Interviewer: The starting design is a 67-residue minibinder against UPF0102 protein DET40_02495 from Lentisphaerota.

The target sequence, possibly one domain of the protein, is: MPVLRIHTVRQVRRREEKQRQERRIRMIPFAKLRAGHLRLGRRGEKIASSFLKNNWYDILLRNYKVASGEVDLIARDGSMICFVEVKTRHSAFRGRPAEGLSERQRKRIRHAAMNYLREIGNPEVAYRFDLIEVMLSRWDVTELRHWKNRFGKN

The binder starts as: PKNPFFTPLSLSLSKIKEGGKDYVRLSLLYKLYGEEYLATMNVPAKDASPPVLRKLAVEMEDRAENQ

How does it sit?

Designer: All the structures and binding outcomes here are computational estimates, not measurements. The binder's first strand pairs, backbone to backbone, with the target from Thr142 to Lys148. Its third strand pairs with target Arg5 to Val9, and its helix rests against target Pro2, Leu4, Asn54 and Trp56. Each variant mutates the best binder so far, the incumbent, and is compared with it.

Interviewer: How would binding shift if the binder took on Ser10→Met and Lys15→Tyr?

Designer: It is predicted to strengthen greatly. In the first strand, Ser10 touches target Trp147, while the longer methionine also reaches Arg145 and His146. Binder position 15 keeps its backbone hydrogen bond to target Thr142. The added packing may explain the gain, though the mutations come together. Both carry forward.

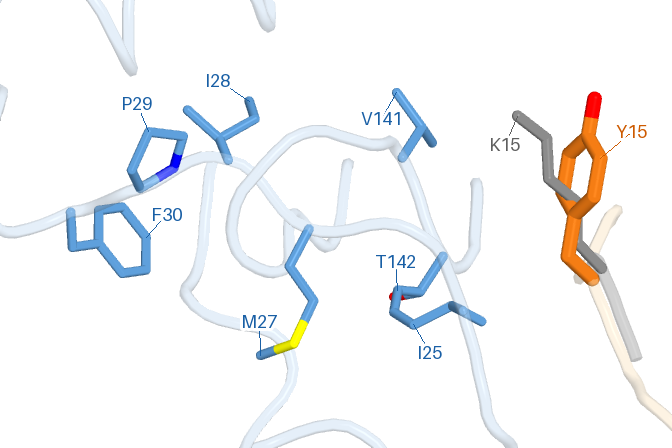
Lys15→Tyr near target Ile28, Val141 and Thr142, with the old side chain gray, the new one orange and target residues blue. In every panel, a dashed line is a polar contact in that particular model; some don't hold up in repeat predictions, and the text doesn't count them.

Interviewer: Does Ser14→Lys leave binding intact?

Designer: Yes, and predicted binding improves. This first-strand serine lies against target Glu143; lysine keeps that contact and extends to target Ile25. Its length and positive charge plausibly suit a greasy side chain beside an acidic one. Lys14 joins the incumbent.

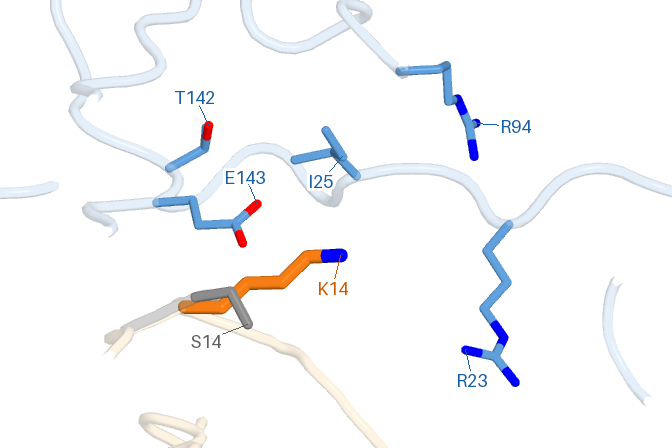
Ser14→Lys with target Ile25, Thr142 and Glu143.

Interviewer: Say we put in Met10→Phe. Gain, loss, or no real change?

Designer: A large predicted loss. Methionine lies against target Arg145 and Trp147, whereas this variant cannot be placed reliably. A rigid ring may fit poorly where a flexible chain can adapt.

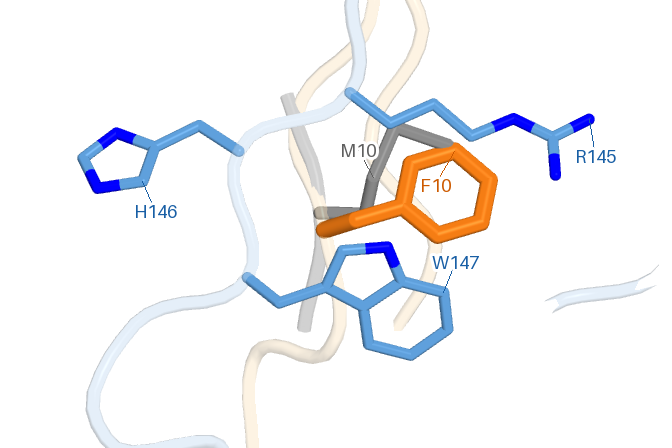
Met10→Phe with target Arg145, His146 and Trp147.

Interviewer: How would binding shift with Met10→Ile, Thr40→Gly and Glu59→Gly?

Designer: It is expected to weaken sharply. Besides altering Met10, this changes third-strand Thr40, backbone-paired with target Arg5, and helical Glu59, which grazes target Met1. No dependable complex emerges. Glycine can loosen both strands and helices, but the blame cannot be divided.

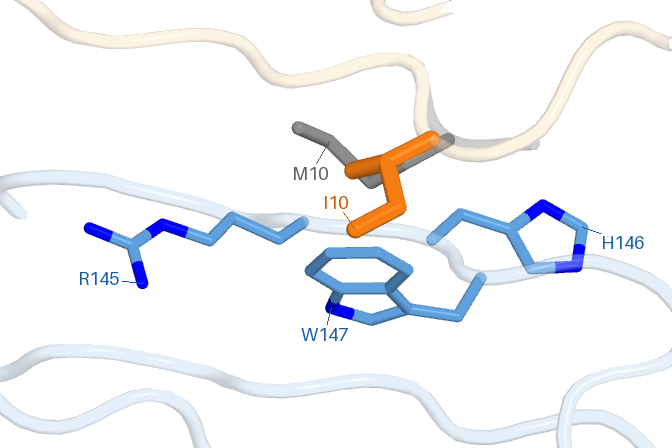
Met10→Ile, overlaid on the earlier design's pose, with target Arg145, His146 and Trp147.

Interviewer: Do Lys15's replacement tyrosine and its counterpart at 37 tolerate Tyr15→Arg and Tyr37→Phe?

Designer: No, modelled binding is badly impaired. In the incumbent, Tyr15 touches target Ile28, and third-strand Tyr37 covers target Ile6 and Thr8. One trades a ring for a charge and the other loses a hydroxyl, but with the new placement uncertain, contacts cannot say which matters.

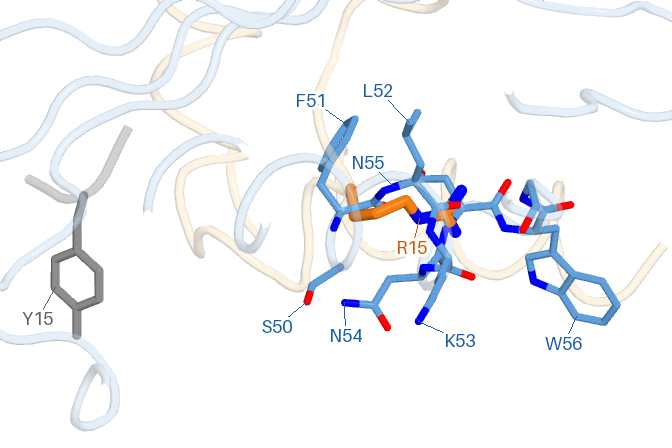
Tyr15→Arg, overlaid on the earlier design's pose, with target Ser50 through Tyr57.

Interviewer: Suppose we introduce Met10→Ile and Asn42→Thr. Gain, loss, or neither?

Designer: A large computed loss, with no trustworthy arrangement on the target. Third-strand Asn42 only brushes target Pro2, so suspicion falls on the shorter, branched isoleucine failing to replace methionine against target Arg145 and Trp147. That mutation is not isolated, however.

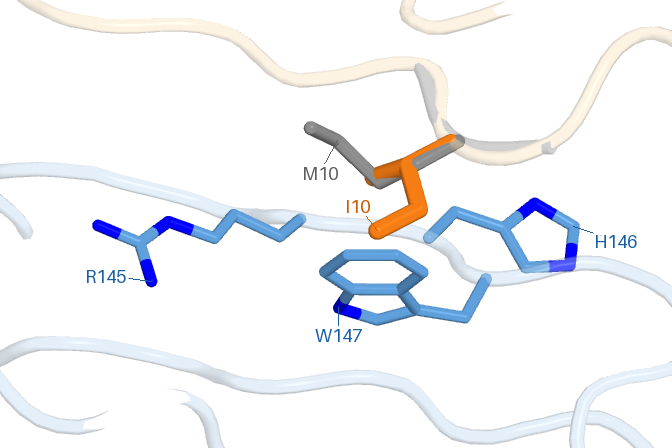
Met10→Ile, superposed on the earlier design's pose, beside target Arg145 through Trp147.

Interviewer: What would Val43→Glu do to binding?

Designer: Weaken it greatly, by the prediction. This third-strand valine hardly meets target Pro2, and the variant has no reliable placement, so contacts explain little. A charge at a hydrophobic position might disturb the binder's own fold.

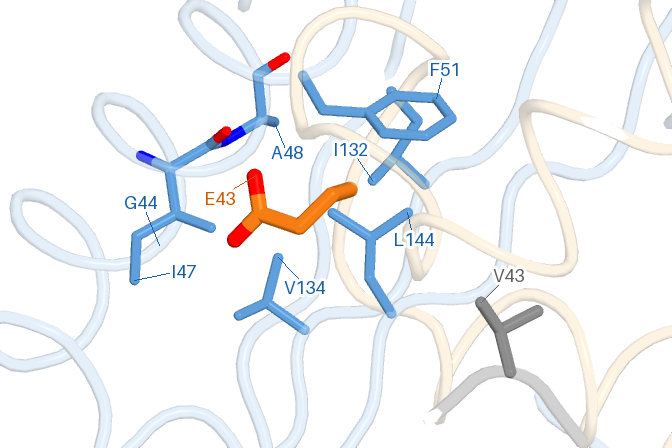
Val43→Glu, overlaid on the earlier design's pose, with target Ile47, Phe51 and Leu144.

Interviewer: Does binding hold with Ser12→Trp, Ile16→Trp and Tyr30→Trp?

Designer: No, it is predicted to suffer severely. In the first strand, Ser12 touches target Arg145 and Ile16 has no consistent partner; second-strand Tyr30 skims target Ile6. The bulky rings may crowd the sheet, but their contacts are unresolved.

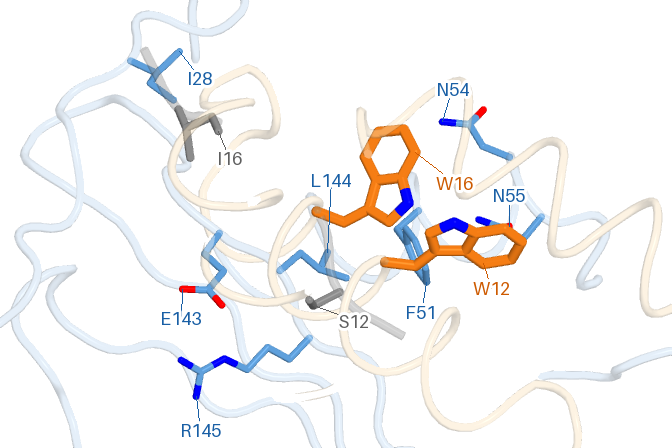
Ser12→Trp and Ile16→Trp, overlaid on the earlier design's pose, with target Ile28, Phe51 and Arg145.

Interviewer: Say we combine Met10→Ile, Lys14→Leu and Arg54→Phe. Gain, loss, or no change?

Designer: A large predicted loss, without a credible docked structure. Along with Met10, this replaces Lys14, beside target Ile25 and Glu143, and helical Arg54, against target Asn55 and Trp56. Every variant carrying Ile10 fares badly, though always alongside other mutations.

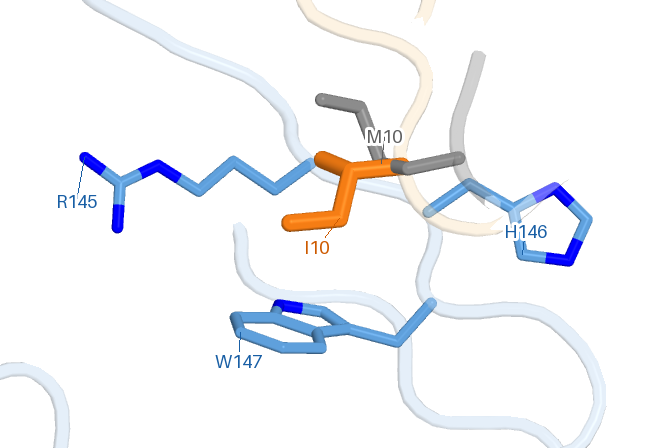
Met10→Ile with target Arg145, His146 and Trp147.

Interviewer: How would binding respond to Leu13→Lys and Glu36→Asp?

Designer: It is expected to fall steeply. First-strand Leu13 touches target Phe51 and pairs with Leu144; third-strand Glu36 pairs with and leans on target Val9. The new geometry is uncertain. Either a charge in a hydrophobic patch or aspartate's poor fit to strands could be responsible.

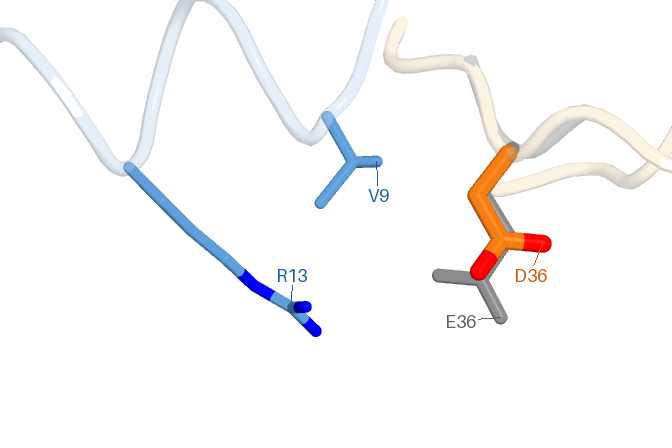
Glu36→Asp, overlaid on the earlier design's pose, with target Val9 and Arg13.

Interviewer: Do Leu9→Pro, Leu13→Val and Asn42→Asp leave binding intact?

Designer: No, computed binding is far worse. Proline, which has no amide hydrogen, loses the first-strand backbone bond from Leu9 to target Lys148. Val13 still pairs with target Leu144 but leaves Phe51, and Asp42 only grazes target Pro2 and Val3. Binder Ser12 switches from target Arg145 to a hydrogen bond with Glu143, and binder Gln67 meets target Ile6. Disrupted strand pairing is a plausible cause.

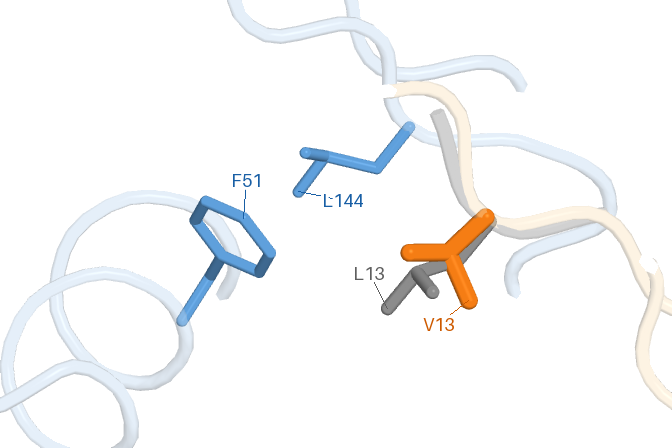
Leu13→Val with target Phe51 and Leu144.

Interviewer: Say we make Tyr15→Lys. Gain, loss, or no real change?

Designer: A predicted gain. Tyrosine rests on target Ile28; lysine instead lies against target Val141 and hydrogen-bonds to its backbone, while still pairing with Thr142. The starting residue thus returns to the incumbent, which suggests Met10 drove the earlier joint gain.

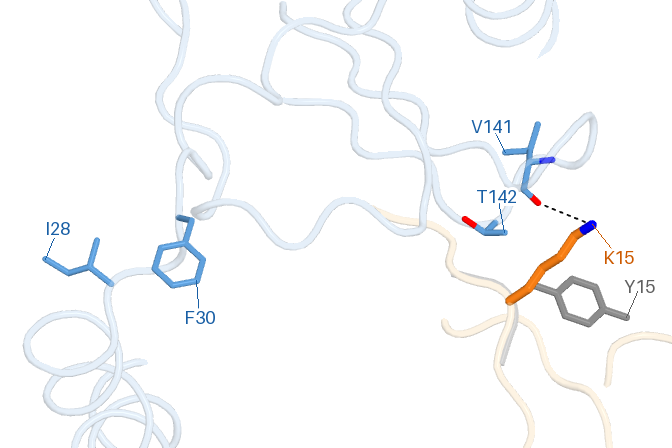
Tyr15→Lys with target Ile28, Phe30, Val141 and Thr142.

Interviewer: How would binding shift with Lys15→His?

Designer: It is predicted to weaken. Histidine keeps the backbone bond to target Thr142 but loses both the packing and the hydrogen bond at Val141. Like tyrosine, it seems a poor substitute for a flexible chain ending in an amine.

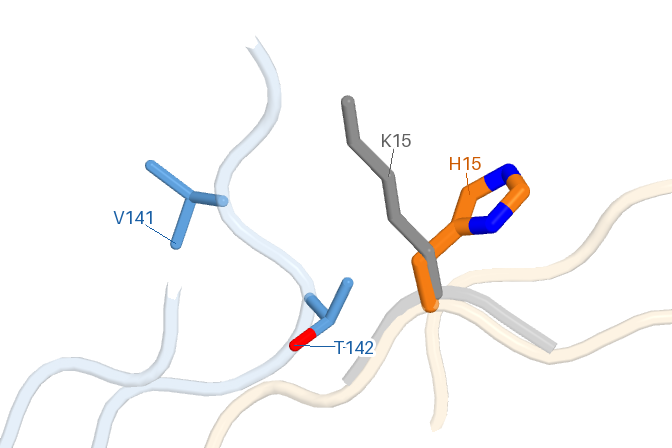
Lys15→His with target Val141 and Thr142.

Interviewer: Is binding preserved with Leu13→Val, Leu56→Tyr and Arg63→Lys?

Designer: Yes, essentially untouched in the prediction, so the incumbent stays. Val13 gives up target Phe51, and binder Ser12 again trades target Arg145 for Glu143. On the helix, Tyr56 and Lys63 retain target Pro2 and Leu4 respectively. Both also reach target Met1, as do binder Met41 and Glu59, with no net benefit.

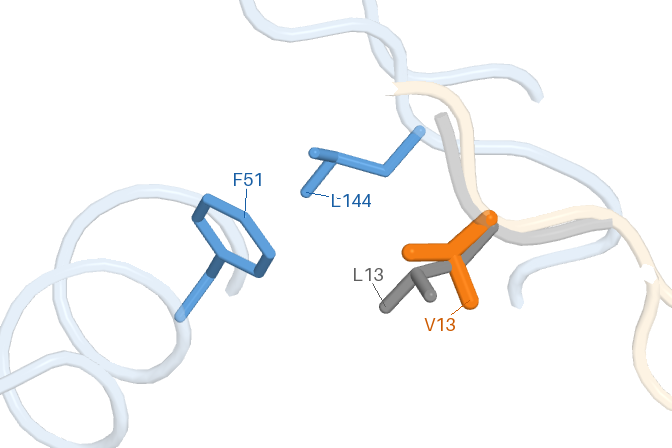
Leu13→Val beside target Phe51 and Leu144.

Interviewer: Suppose we pair Leu11→Ile with Tyr37→Phe. Gain, loss, or neither?

Designer: A modelled loss. First-strand position 11 keeps its backbone bond to target His146, and the ring at 37 still covers target Ile6 and Thr8. The contacts do not explain the decline.

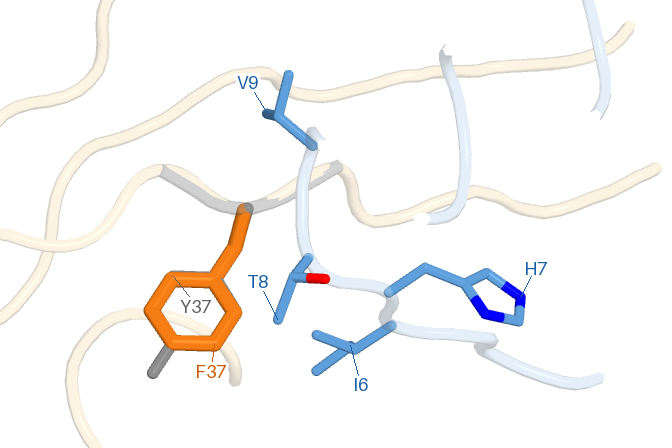
Tyr37→Phe with target Ile6, His7, Thr8 and Val9.

Interviewer: How would binding move with Leu13→Val, Leu56→Tyr and Ala57→Ile?

Designer: It is expected to strengthen, and all three carry forward. Val13 leaves target Phe51, but binder Leu11 now meets that ring. Tyr56 stays on target Pro2, and helical Ile57 brushes target Asn55, where alanine had no steady contact. Binder Ser12 exchanges target Arg145 for a hydrogen bond to Glu143. The similar variant with Lys63 rather than Ile57 is neutral, so isoleucine may help, perhaps through packing within the binder.

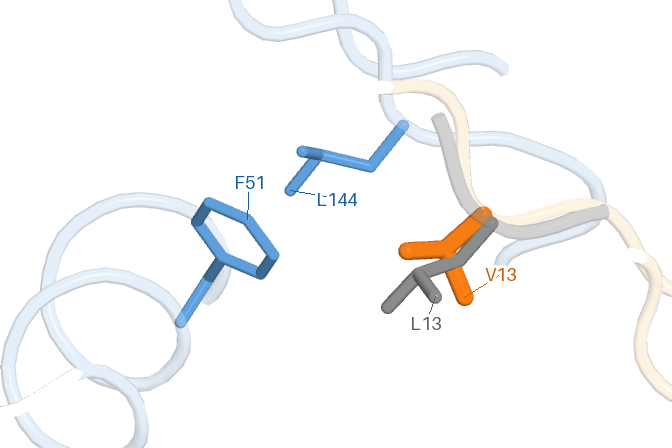
Leu13→Val near target Phe51 and Leu144.

Interviewer: Does Met10→Phe leave this incumbent's binding intact?

Designer: No, it again greatly impairs predicted binding. Phenylalanine touches target Arg145 and Trp147 as methionine does, but binder Leu29, in the second strand, loses its contact with that tryptophan. The ring may upset the fit of its neighbors.

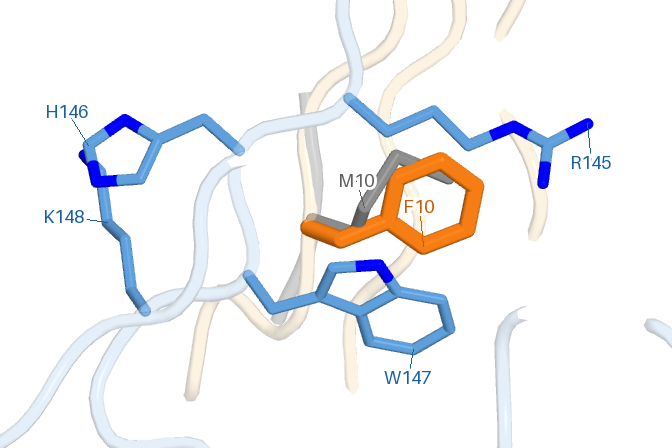
Met10→Phe with target Arg145 through Lys148.

Interviewer: Say we build in Leu9→His, Thr40→Trp and Arg63→Leu. Gain, loss, or no real change?

Designer: No real change is predicted, so none is kept. His9 and Trp40 preserve the backbone bonds to target Lys148 and Arg5, and Leu63 stays on target Leu4. Tryptophan adds packing against target Arg5 and His7, and binder Ala39 meets target Ile6, yet the extra contact brings no overall advantage.

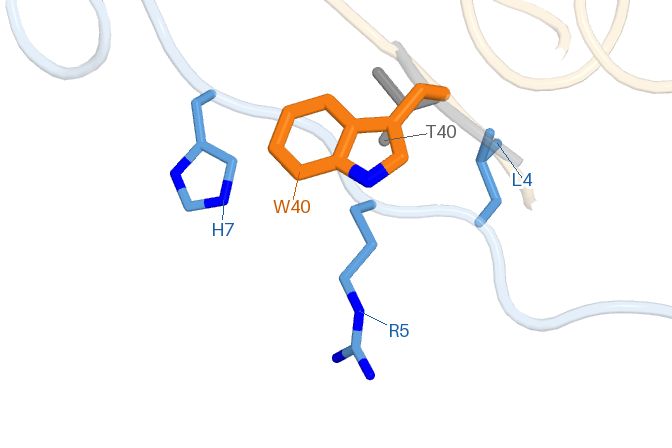
Thr40→Trp with target Leu4, Arg5 and His7.

Interviewer: How would binding shift with Leu11→Phe?

Designer: It is predicted to weaken. Phenylalanine keeps leucine's contacts with target Phe51 and His146. However, binder Ser12 loses its hydrogen bond to target Glu143 and returns to Arg145, while binder Arg54 leaves target Asn55. The larger ring may nudge the surrounding interface out of place.

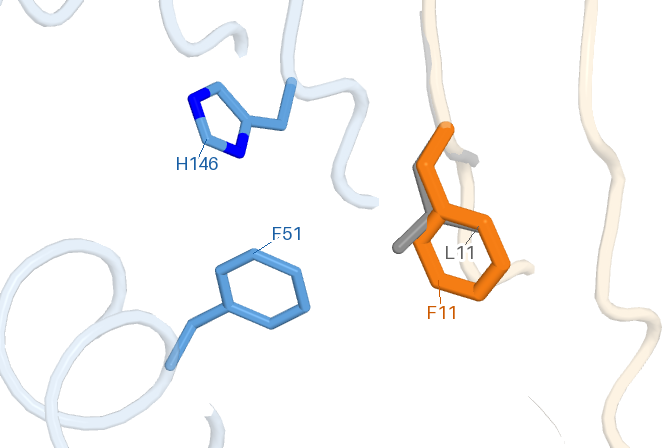
Leu11→Phe with target Phe51 and His146.

Interviewer: Which design comes out best overall?

Designer: The one carrying Ser10→Met, Leu13→Val, Ser14→Lys, Leu56→Tyr and Ala57→Ile. It is predicted to bind far better than the start, with a confidently modelled interface.

Its sequence is: PKNPFFTPLMLSVKKIKEGGKDYVRLSLLYKLYGEEYLATMNVPAKDASPPVLRKYIVEMEDRAENQ

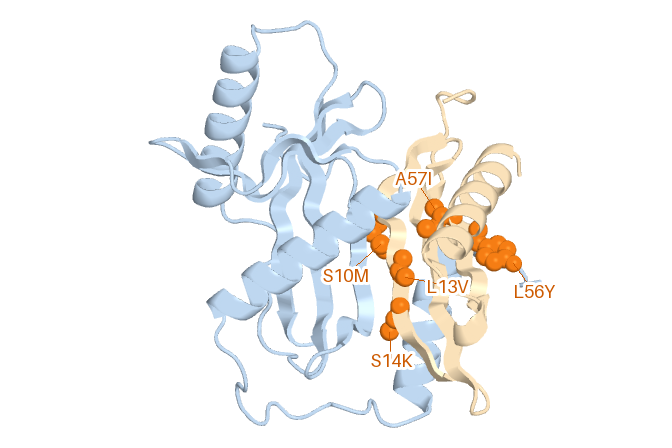
The whole final complex, target pale blue and binder pale orange, with side chains that differ from the start as orange spheres.

Interviewer: What does this target want from a binder?

Designer: The predictions favor backbone pairing along two target strands. Binder positions 9, 11, 13 and 15 pair with target Lys148, His146, Leu144 and Thr142, while binder positions 36, 38 and 40 pair with target Val9, His7 and Arg5.

On the binder's first strand, they favor flexible methionine at 10, sharing target Trp147 with binder Leu29, and lysines at 14 and 15, reaching target Glu143 and Val141. Leucine at 11 and an aliphatic residue at 13 suit the area around target Phe51. Elsewhere, the best design keeps Tyr37 over target Ile6 and Thr8, a salt bridge from Glu35 to target Arg10, and Arg54 against target Asn55 and Trp56. Its Met41, Tyr56 and Met60 give target Pro2 and Leu4 a largely hydrophobic cover.

The predictions argue against phenylalanine at binder positions 10 and 11, histidine or tyrosine at 15, and glutamate at 43. Proline at 9, isoleucine at 10, lysine at 13, phenylalanine at 37, added glycines and several tryptophans at once are also suspect, though seen only in combinations. Side chains that fit alongside their neighbors appear to count for more than added contact alone.